# Substitutions in a minibinder against a DUF1990 domain-containing protein

The target is a DUF1990 domain-containing protein from Actinomycetes.

Target sequence: MSDLTYPEIGATAGVLPPGYHHVRAERVIGRGRFAFEQAADALLCGAVQRRAGATVRMSETPLRVGTRIDMRLGPFGIPCLVVWAERDDQHAGFAYGSLPGHPESGEERFELALAPTGEVTFTITAFSRPGRWFTRLAWPLNRAIQRRMTARYLCTLDSPTR

Starting binder sequence: EDPIMIAIDFLQAYAALIDDDDEIDFKVLKDFAKYLGKKIRKSGKKDKYRKAVRKAMKDFRKKYERAKRRPGGVPPDDQEAFAAFMRILDEAIR

A model of the two together, with the target as the first chain:
Amino acid sequence: MSDLTYPEIGATAGVLPPGYHHVRAERVIGRGRFAFEQAADALLCGAVQRRAGATVRMSETPLRVGTRIDMRLGPFGIPCLVVWAERDDQHAGFAYGSLPGHPESGEERFELALAPTGEVTFTITAFSRPGRWFTRLAWPLNRAIQRRMTARYLCTLDSPTR
Amino acid sequence: EDPIMIAIDFLQAYAALIDDDDEIDFKVLKDFAKYLGKKIRKSGKKDKYRKAVRKAMKDFRKKYERAKRRPGGVPPDDQEAFAAFMRILDEAIR
């Protein structure tokens, strides 16, 4: 039985639900098969979150659907459950949703795509709303924090070569 | 958990996430200062929060001074918003 704090499970794959703040951002992180494979390995081991500055504990590595990811950023605990994870030759990604205790309620999806042109694109799609009473109190600032975290995530998978 | 300390923690978290090149949302800071100042005043416990608020103000002063040195500086509306942020918080903990 899932303890996710929102009913729209998996909605980051399609039309984002009304009543939430929506995020979509992307970055070209490299080119070619090696850059894609290296980034996909890192992604599915929690590197995005760790490199952005969170302490991360995962119930399984590499992650899969049902993996619990417990993050901490400063004084804030950020418990999540993986609701989607896939990898093939051209695509890799996962999404996690908020568990009780998370400052937000919502879902965040992280995807890599290797285009026929060779370009590797990292895309973040999310919907969220305040999940705790104190997050509602900090709501205007919460959006600024969220923008900064998304910007940090986007820079964590850049290819070190070529 | 103390809701006012948590609000100050959010403010400090935002300061910590701002790099030298980042734009600062000064209107959000001003709006948050109005909210936080009201809560501190209503609590009757300004002494409890003084140190943490002053630290956050010092951190944002440094970020603001760096923003001023960038090409184009800080727009007048943003200068006013930052001044209000600092004044509101200072008055709340005075």

All structures and binding effects described here come from computational prediction, not from measurement.

## F10M

Introducing F10M improves predicted binding over the starting design. In binder helix 1, F10 lies against target F76, F134, A138 and I145. Methionine keeps F76 and I145 and, in this model, trades the other contacts for target N142, while binder I6 also reaches target F76. A flexible nonpolar chain may fit this largely hydrophobic site better than a rigid ring. This candidate becomes the reference, the best design so far, on which further substitutions are made.

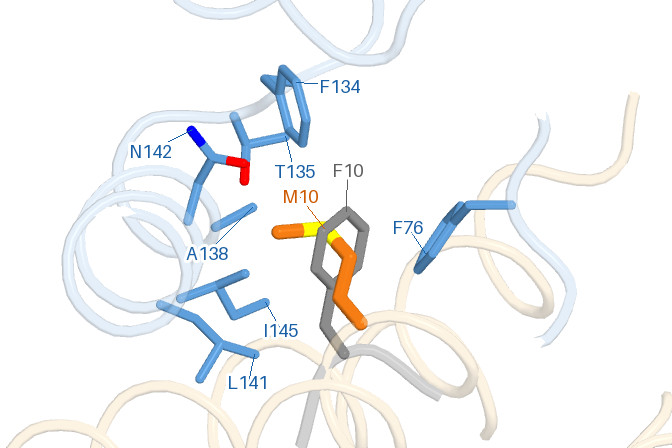
F10M, with the old side chain in gray, the new one in orange and target residues, including F76, F134, N142 and I145, in blue. These views use one predicted model apiece and draw its polar contacts as dashes; the description keeps to bonds found in a majority of the models.

## D9W and Y14W

For predicted binding, D9W with Y14W is strongly detrimental. In helix 1 of the reference, D9 rests on target P75 and F76, and Y14 on target L141, A144 and I145. With both tryptophans, the binder cannot be placed reliably on the target. Excess bulk is a plausible cause, but neither substitution is tested alone, and neither is kept.

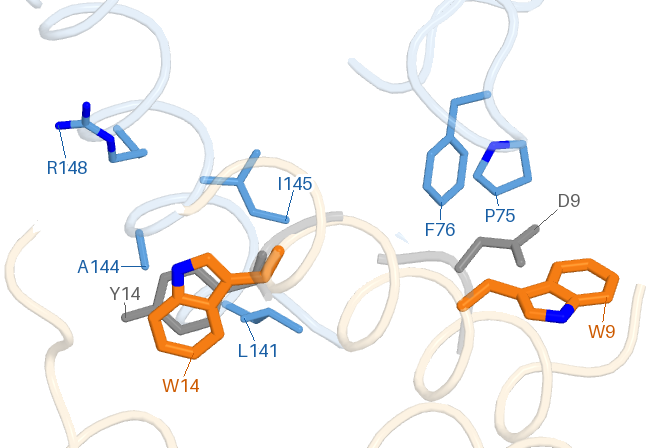
Y14W and D9W with target P75, F76, L141, A144, I145 and R148.

## L11V and D31P

The binder with L11V and D31P is expected to bind less avidly than the reference. L11 in helix 1 touches target L141, whereas D31 in helix 2 has no consistent partner on the target. The candidate yields no dependable binding geometry. Valine might fall short of L141, or proline might disrupt helix 2. The reference stands.

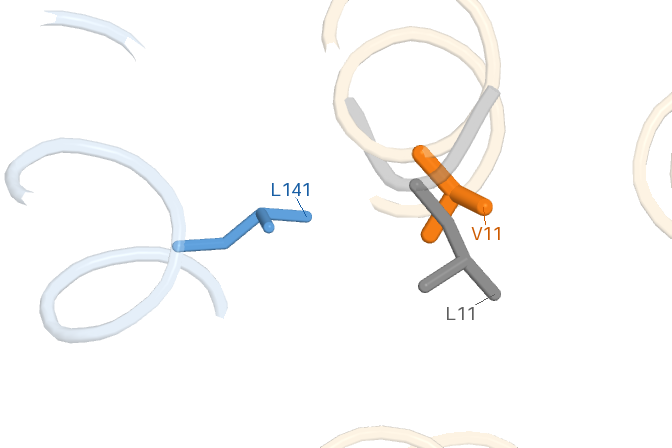
L11V beside target L141.

## D9Y and R41K

With D9Y and R41K, the modelled association seems to hold. Tyrosine at binder position 9 meets the same target loop residues as aspartate, P75 and F76, suggesting that this contact needs no negative charge. Position 41 in helix 2 makes no lasting contact as either arginine or lysine. The pair is not carried forward.

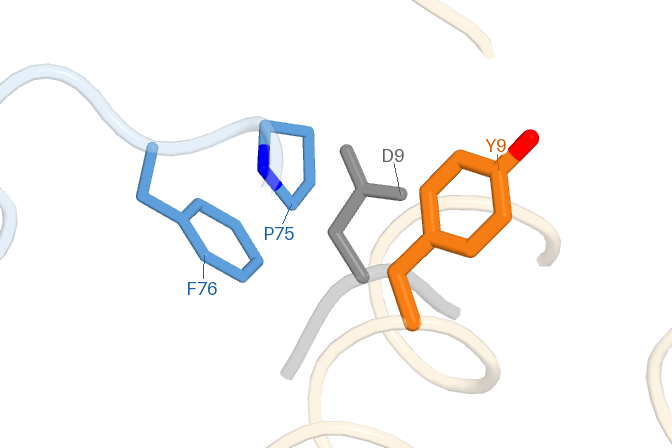
D9Y beside target P75 and F76.

## E1F and F32Y

Introducing E1F and F32Y brings a large decline in predicted binding. E1, at the binder's N terminus, only grazes target W133, while F32 in helix 2 sits against target A138 and L141. The new complex is too uncertain for its contacts to explain the loss, and both substitutions are dropped.

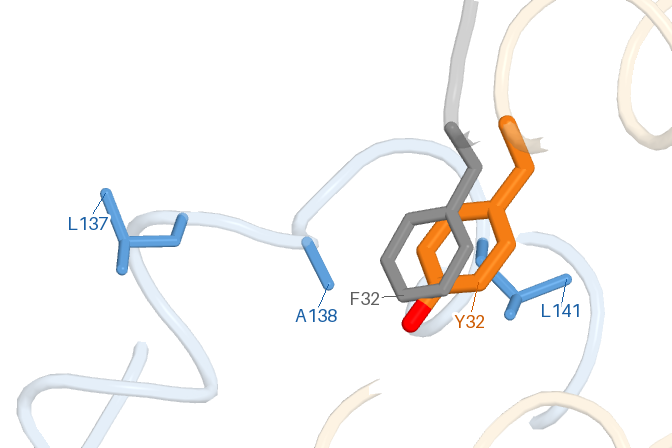
F32Y with target L137, A138 and L141.

## D22A and Y35L

As far as computed binding goes, D22A with Y35L is highly beneficial. Binder loop residue D22 forms a salt bridge with target R148; alanine gives up that bridge but still touches the arginine. In helix 2, leucine takes over the tyrosine's contact with target L137.

Leucine may suit that aliphatic partner better, and removing D22 may ease repulsion within a very acidic binder loop. The gain cannot be assigned to either substitution alone. Both enter the reference.

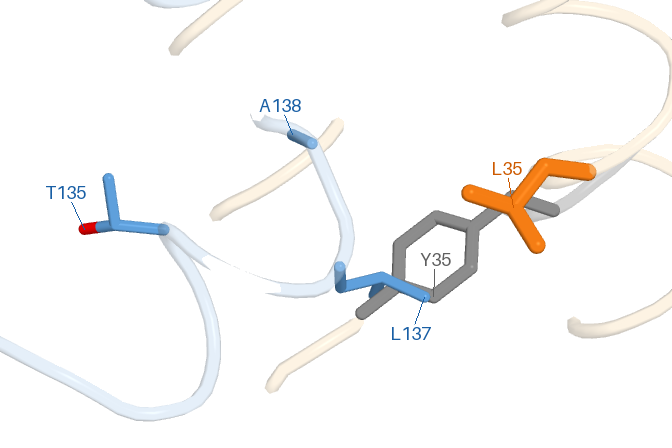
Y35L with target T135, L137 and A138.

## A13L

The binder with A13L is predicted to bind more avidly than the reference. A13 in helix 1 scarcely reaches target F76, whereas leucine engages L73, F76 and I145. The larger side chain probably fills hydrophobic space between the target's strand residues and its helix. Elsewhere, binder K39 gains contact with target L137, and binder L17 loses target I145. A13L is carried forward.

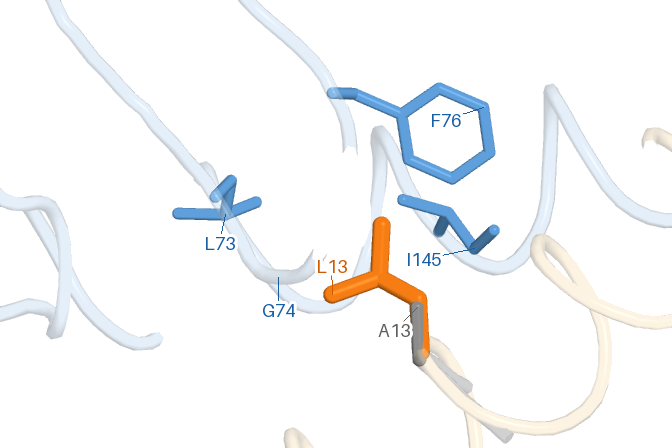
A13L with target L73, G74, F76 and I145.

## A16D

With A16D, the predicted association appears unchanged. A16 in helix 1 only brushes target R152, and aspartate forms no persistent contact despite its complementary charge. Binder M10 also loses its contact with target N142, at no evident cost. Position 16 seems peripheral, and the reference keeps alanine.

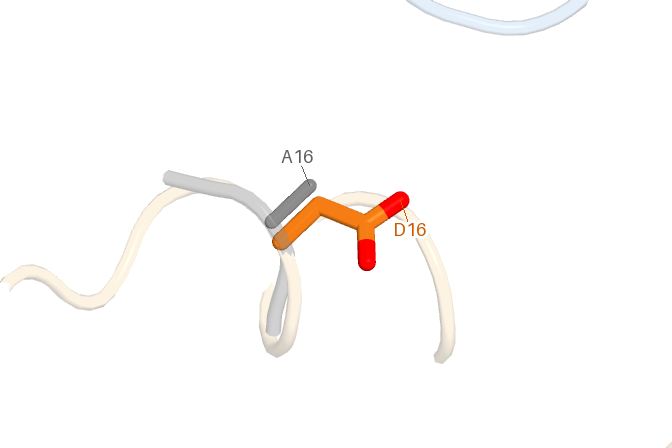
A16D, with no target residue near enough to be drawn.

## A7L and D25E

Introducing A7L and D25E gives an improvement in modelled binding. Position 7 in helix 1 touches target L137 as either alanine or leucine. In the binder loop, glutamate preserves the salt bridge from position 25 to target R147 and also reaches target A144. Binder K39 loses its contact with target L137. Either longer side chain could bury more surface, and both join the reference.

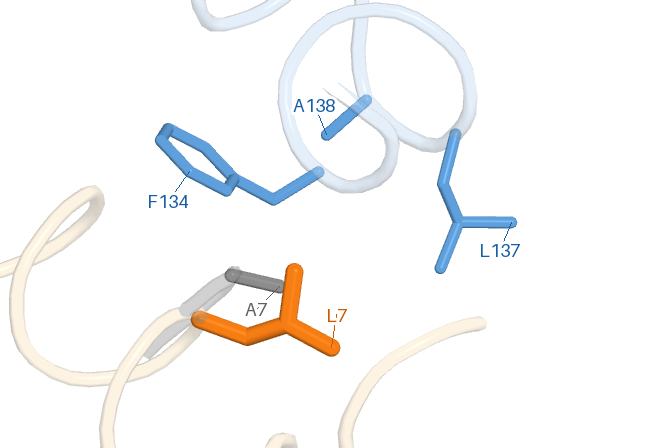
A7L with target F134, L137 and A138.

## Y14L

In terms of predicted binding, Y14L is neutral. Binder Y14 lies along the target helix at L141, A144, I145 and R148. Leucine retains the nonpolar partners and loses R148, which suggests that hydrophobic coverage matters more here than an aromatic ring. The reference retains Y14.

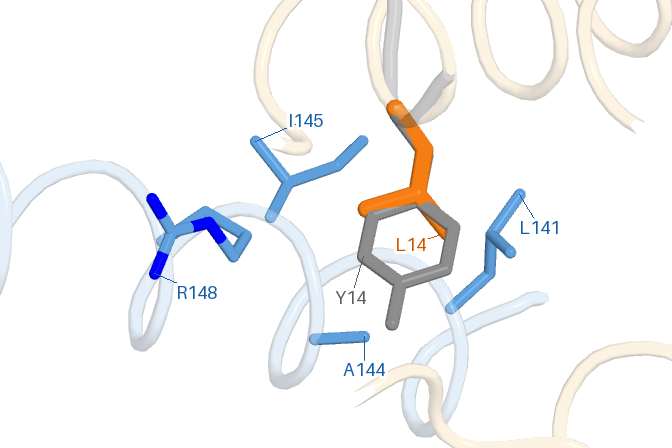
Y14L with target L141, A144, I145 and R148.

## F32Y

The binder with F32Y alone is expected to bind about as avidly as the reference. Tyrosine keeps the contacts with target A138 and L141, and a backbone hydrogen bond appears between binder A16 and target R152. This tolerance points toward E1F as the cause of the earlier large decline, although the reference has since changed, including at nearby position 35. F32Y is not adopted.

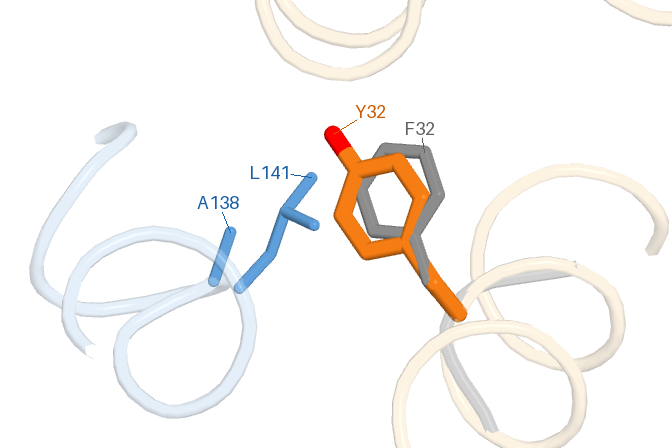
F32Y beside target A138 and L141.

## Y14E

With Y14E, the modelled association deteriorates sharply. Glutamate still touches target L141, A144 and I145 and forms a salt bridge with R148, but the binder shifts on the target. Along helix 1, I6 loses target F76, L7 loses target L137 and M10 loses target F134. The cost of placing a carboxylate on a nonpolar patch probably outweighs the new ion pair. The reference is unchanged.

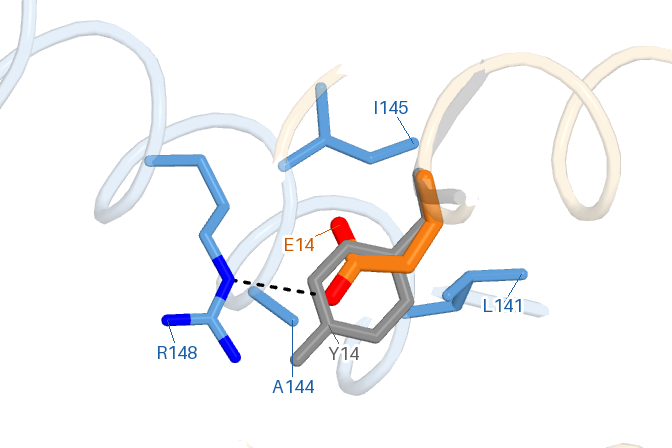
Y14E with target L141, A144, I145 and R148.

## I6Y and F32W

Introducing I6Y and F32W lowers predicted binding. I6 in helix 1 contacts target F76, W133 and F134, and tyrosine loses W133. Binder W32 keeps the phenylalanine's partners, target A138 and L141. Binder M10 exchanges target F134 for I145, while binder L7 and V28 lose target L137 and P140, respectively. One or both larger rings may disturb neighboring packing, and neither is kept.

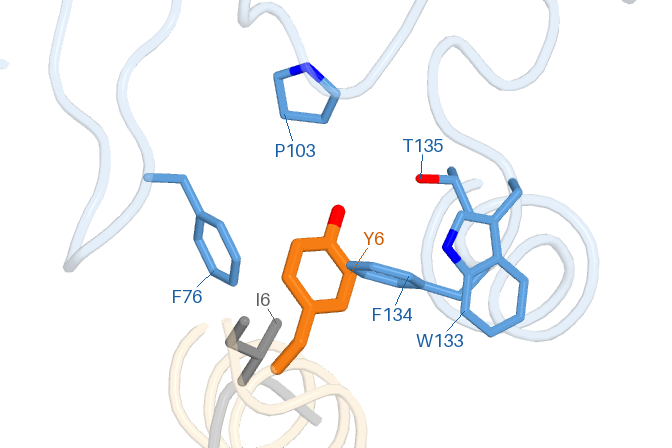
I6Y with target residues including F76, W133 and F134.

## I6T and E25D

For computed binding, the combination of I6T and E25D is neutral. Threonine maintains the isoleucine's contacts with target F76, W133 and F134. Aspartate keeps the salt bridge to target R147 but no longer reaches A144. The smaller side chains preserve most of the contacts, which may explain the tolerance. The reference stays as it is.

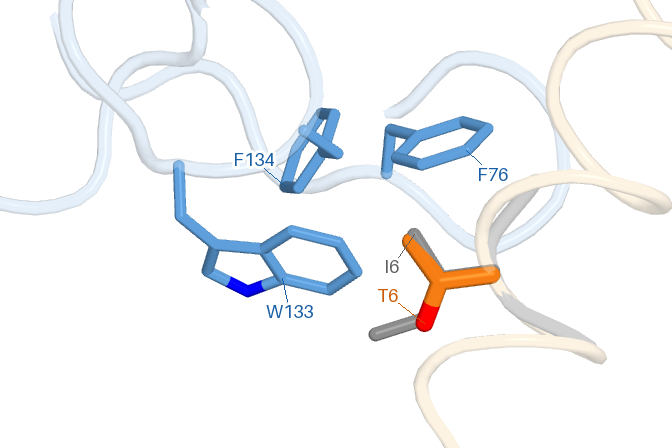
I6T with target F76, W133 and F134.

## E25D

The binder with only E25D is predicted to bind about as avidly as the reference. Again the bridge to target R147 survives and the A144 contact is lost, while binder A16 gains a backbone hydrogen bond to target R152. Because this reversal has no clear cost, A7L probably supplies most of the earlier gain from A7L with D25E. E25 remains in the reference.

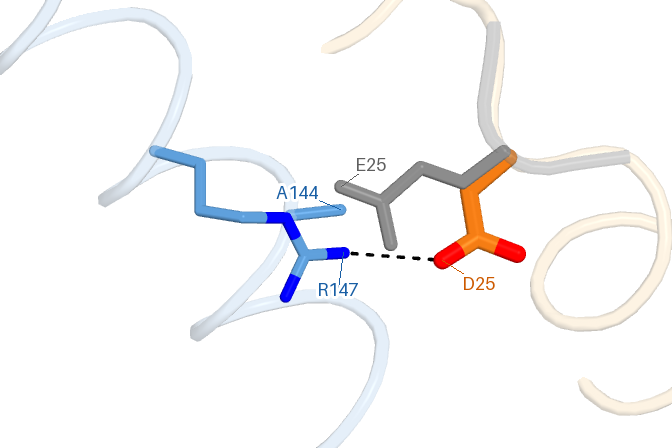
E25D beside target A144 and R147.

## E25F and K39M

With E25F and K39M, the computed association seems to hold. Phenylalanine lies against target A144 and R147, replacing the salt bridge with packing. Position 39 in helix 2 is only marginally in contact with target L137, before and after. Binder L7 loses target L137, and binder A16 gains a backbone hydrogen bond to target R147's helix neighbor R152. The salt bridge appears replaceable in this combination, but neither substitution is retained.

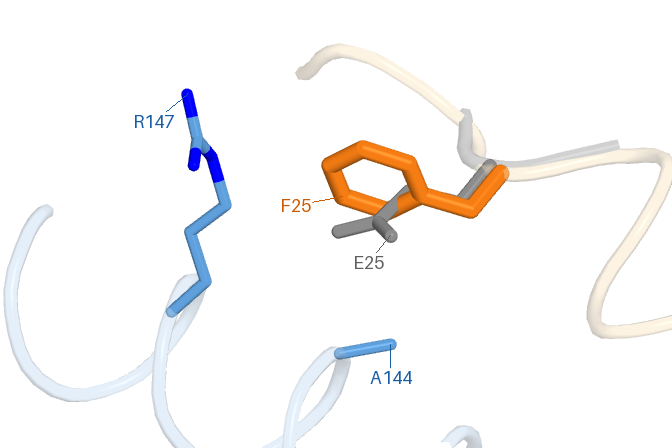
E25F beside target A144 and R147.

## I6T

Introducing I6T alone produces no clear shift in predicted binding. Like isoleucine, threonine meets target F76, W133 and F134. Both residues are compact and beta-branched, so shape may matter more here than a fully nonpolar surface. The reference keeps I6.

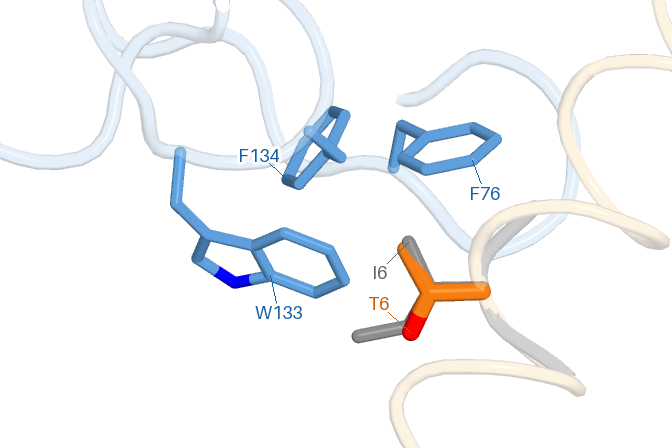
I6T beside target F76, W133 and F134.

## Y14F and A16D

As far as modelled binding goes, Y14F with A16D is neutral. Phenylalanine preserves the contacts with target L141, A144, I145 and R148, suggesting that the tyrosine hydroxyl is dispensable. Binder position 16 only skims target R152 as either alanine or aspartate. Neither substitution is carried forward.

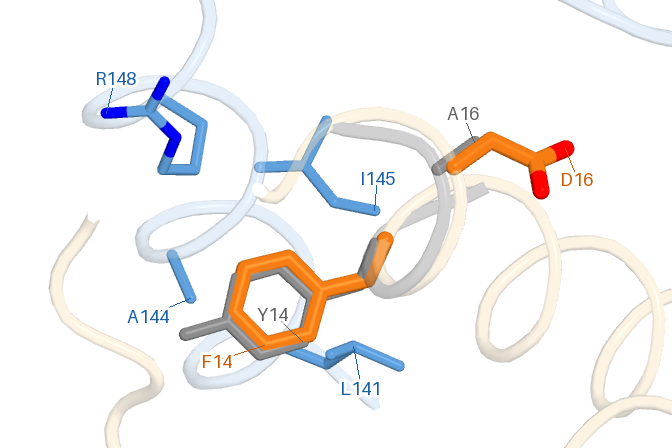
Y14F and A16D with target L141, A144, I145 and R148.

## The final design and the target's preferences

The best design overall is the candidate formed by adding A7L and D25E, which also carries F10M, A13L, D22A and Y35L. Its predicted binding is far better than that of the starting design, and its interface is modelled with confidence.

Final binder sequence: EDPIMILIDMLQLYAALIDDDAEIEFKVLKDFAKLLGKKIRKSGKKDKYRKAVRKAMKDFRKKYERAKRRPGGVPPDDQEAFAAFMRILDEAIR

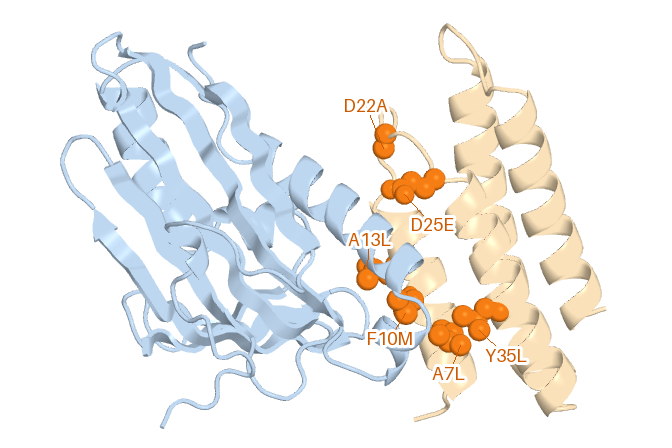
The final complex, with the target in pale blue, the binder in pale orange and side chains that differ from the start as orange spheres.

The predictions favor a continuous nonpolar face on binder helix 1. Flexible M10 sits among target F76, F134, A138, L141 and N142 in the final model. Leucine at position 13 reaches target L73, F76 and I145, and leucine at position 7 covers target L137. Position 14 calls for a hydrophobic side chain over target L141, A144 and I145, with tyrosine, phenylalanine and leucine all serving. Position 6 accepts isoleucine or threonine.

Helix 2 extends this face through V28, F32 and L35, which cover the target from L137 to L141. At the polar edge, binder L17 lies against target R148, M149 and R152, and binder D19 pairs with both arginines, although neither position is varied. Alanine at position 22 is favored together with L35, while position 25 tolerates either acid or, alongside K39M, phenylalanine.

The predictions argue most directly against glutamate at position 14. They also disfavor D9W with Y14W, I6Y with F32W, L11V with D31P, and E1F with F32Y, which suggests caution with oversized rings and with proline inside a helix. Overall, they favor well-fitted, medium-sized hydrophobic side chains over added aromatic bulk or extra salt bridges.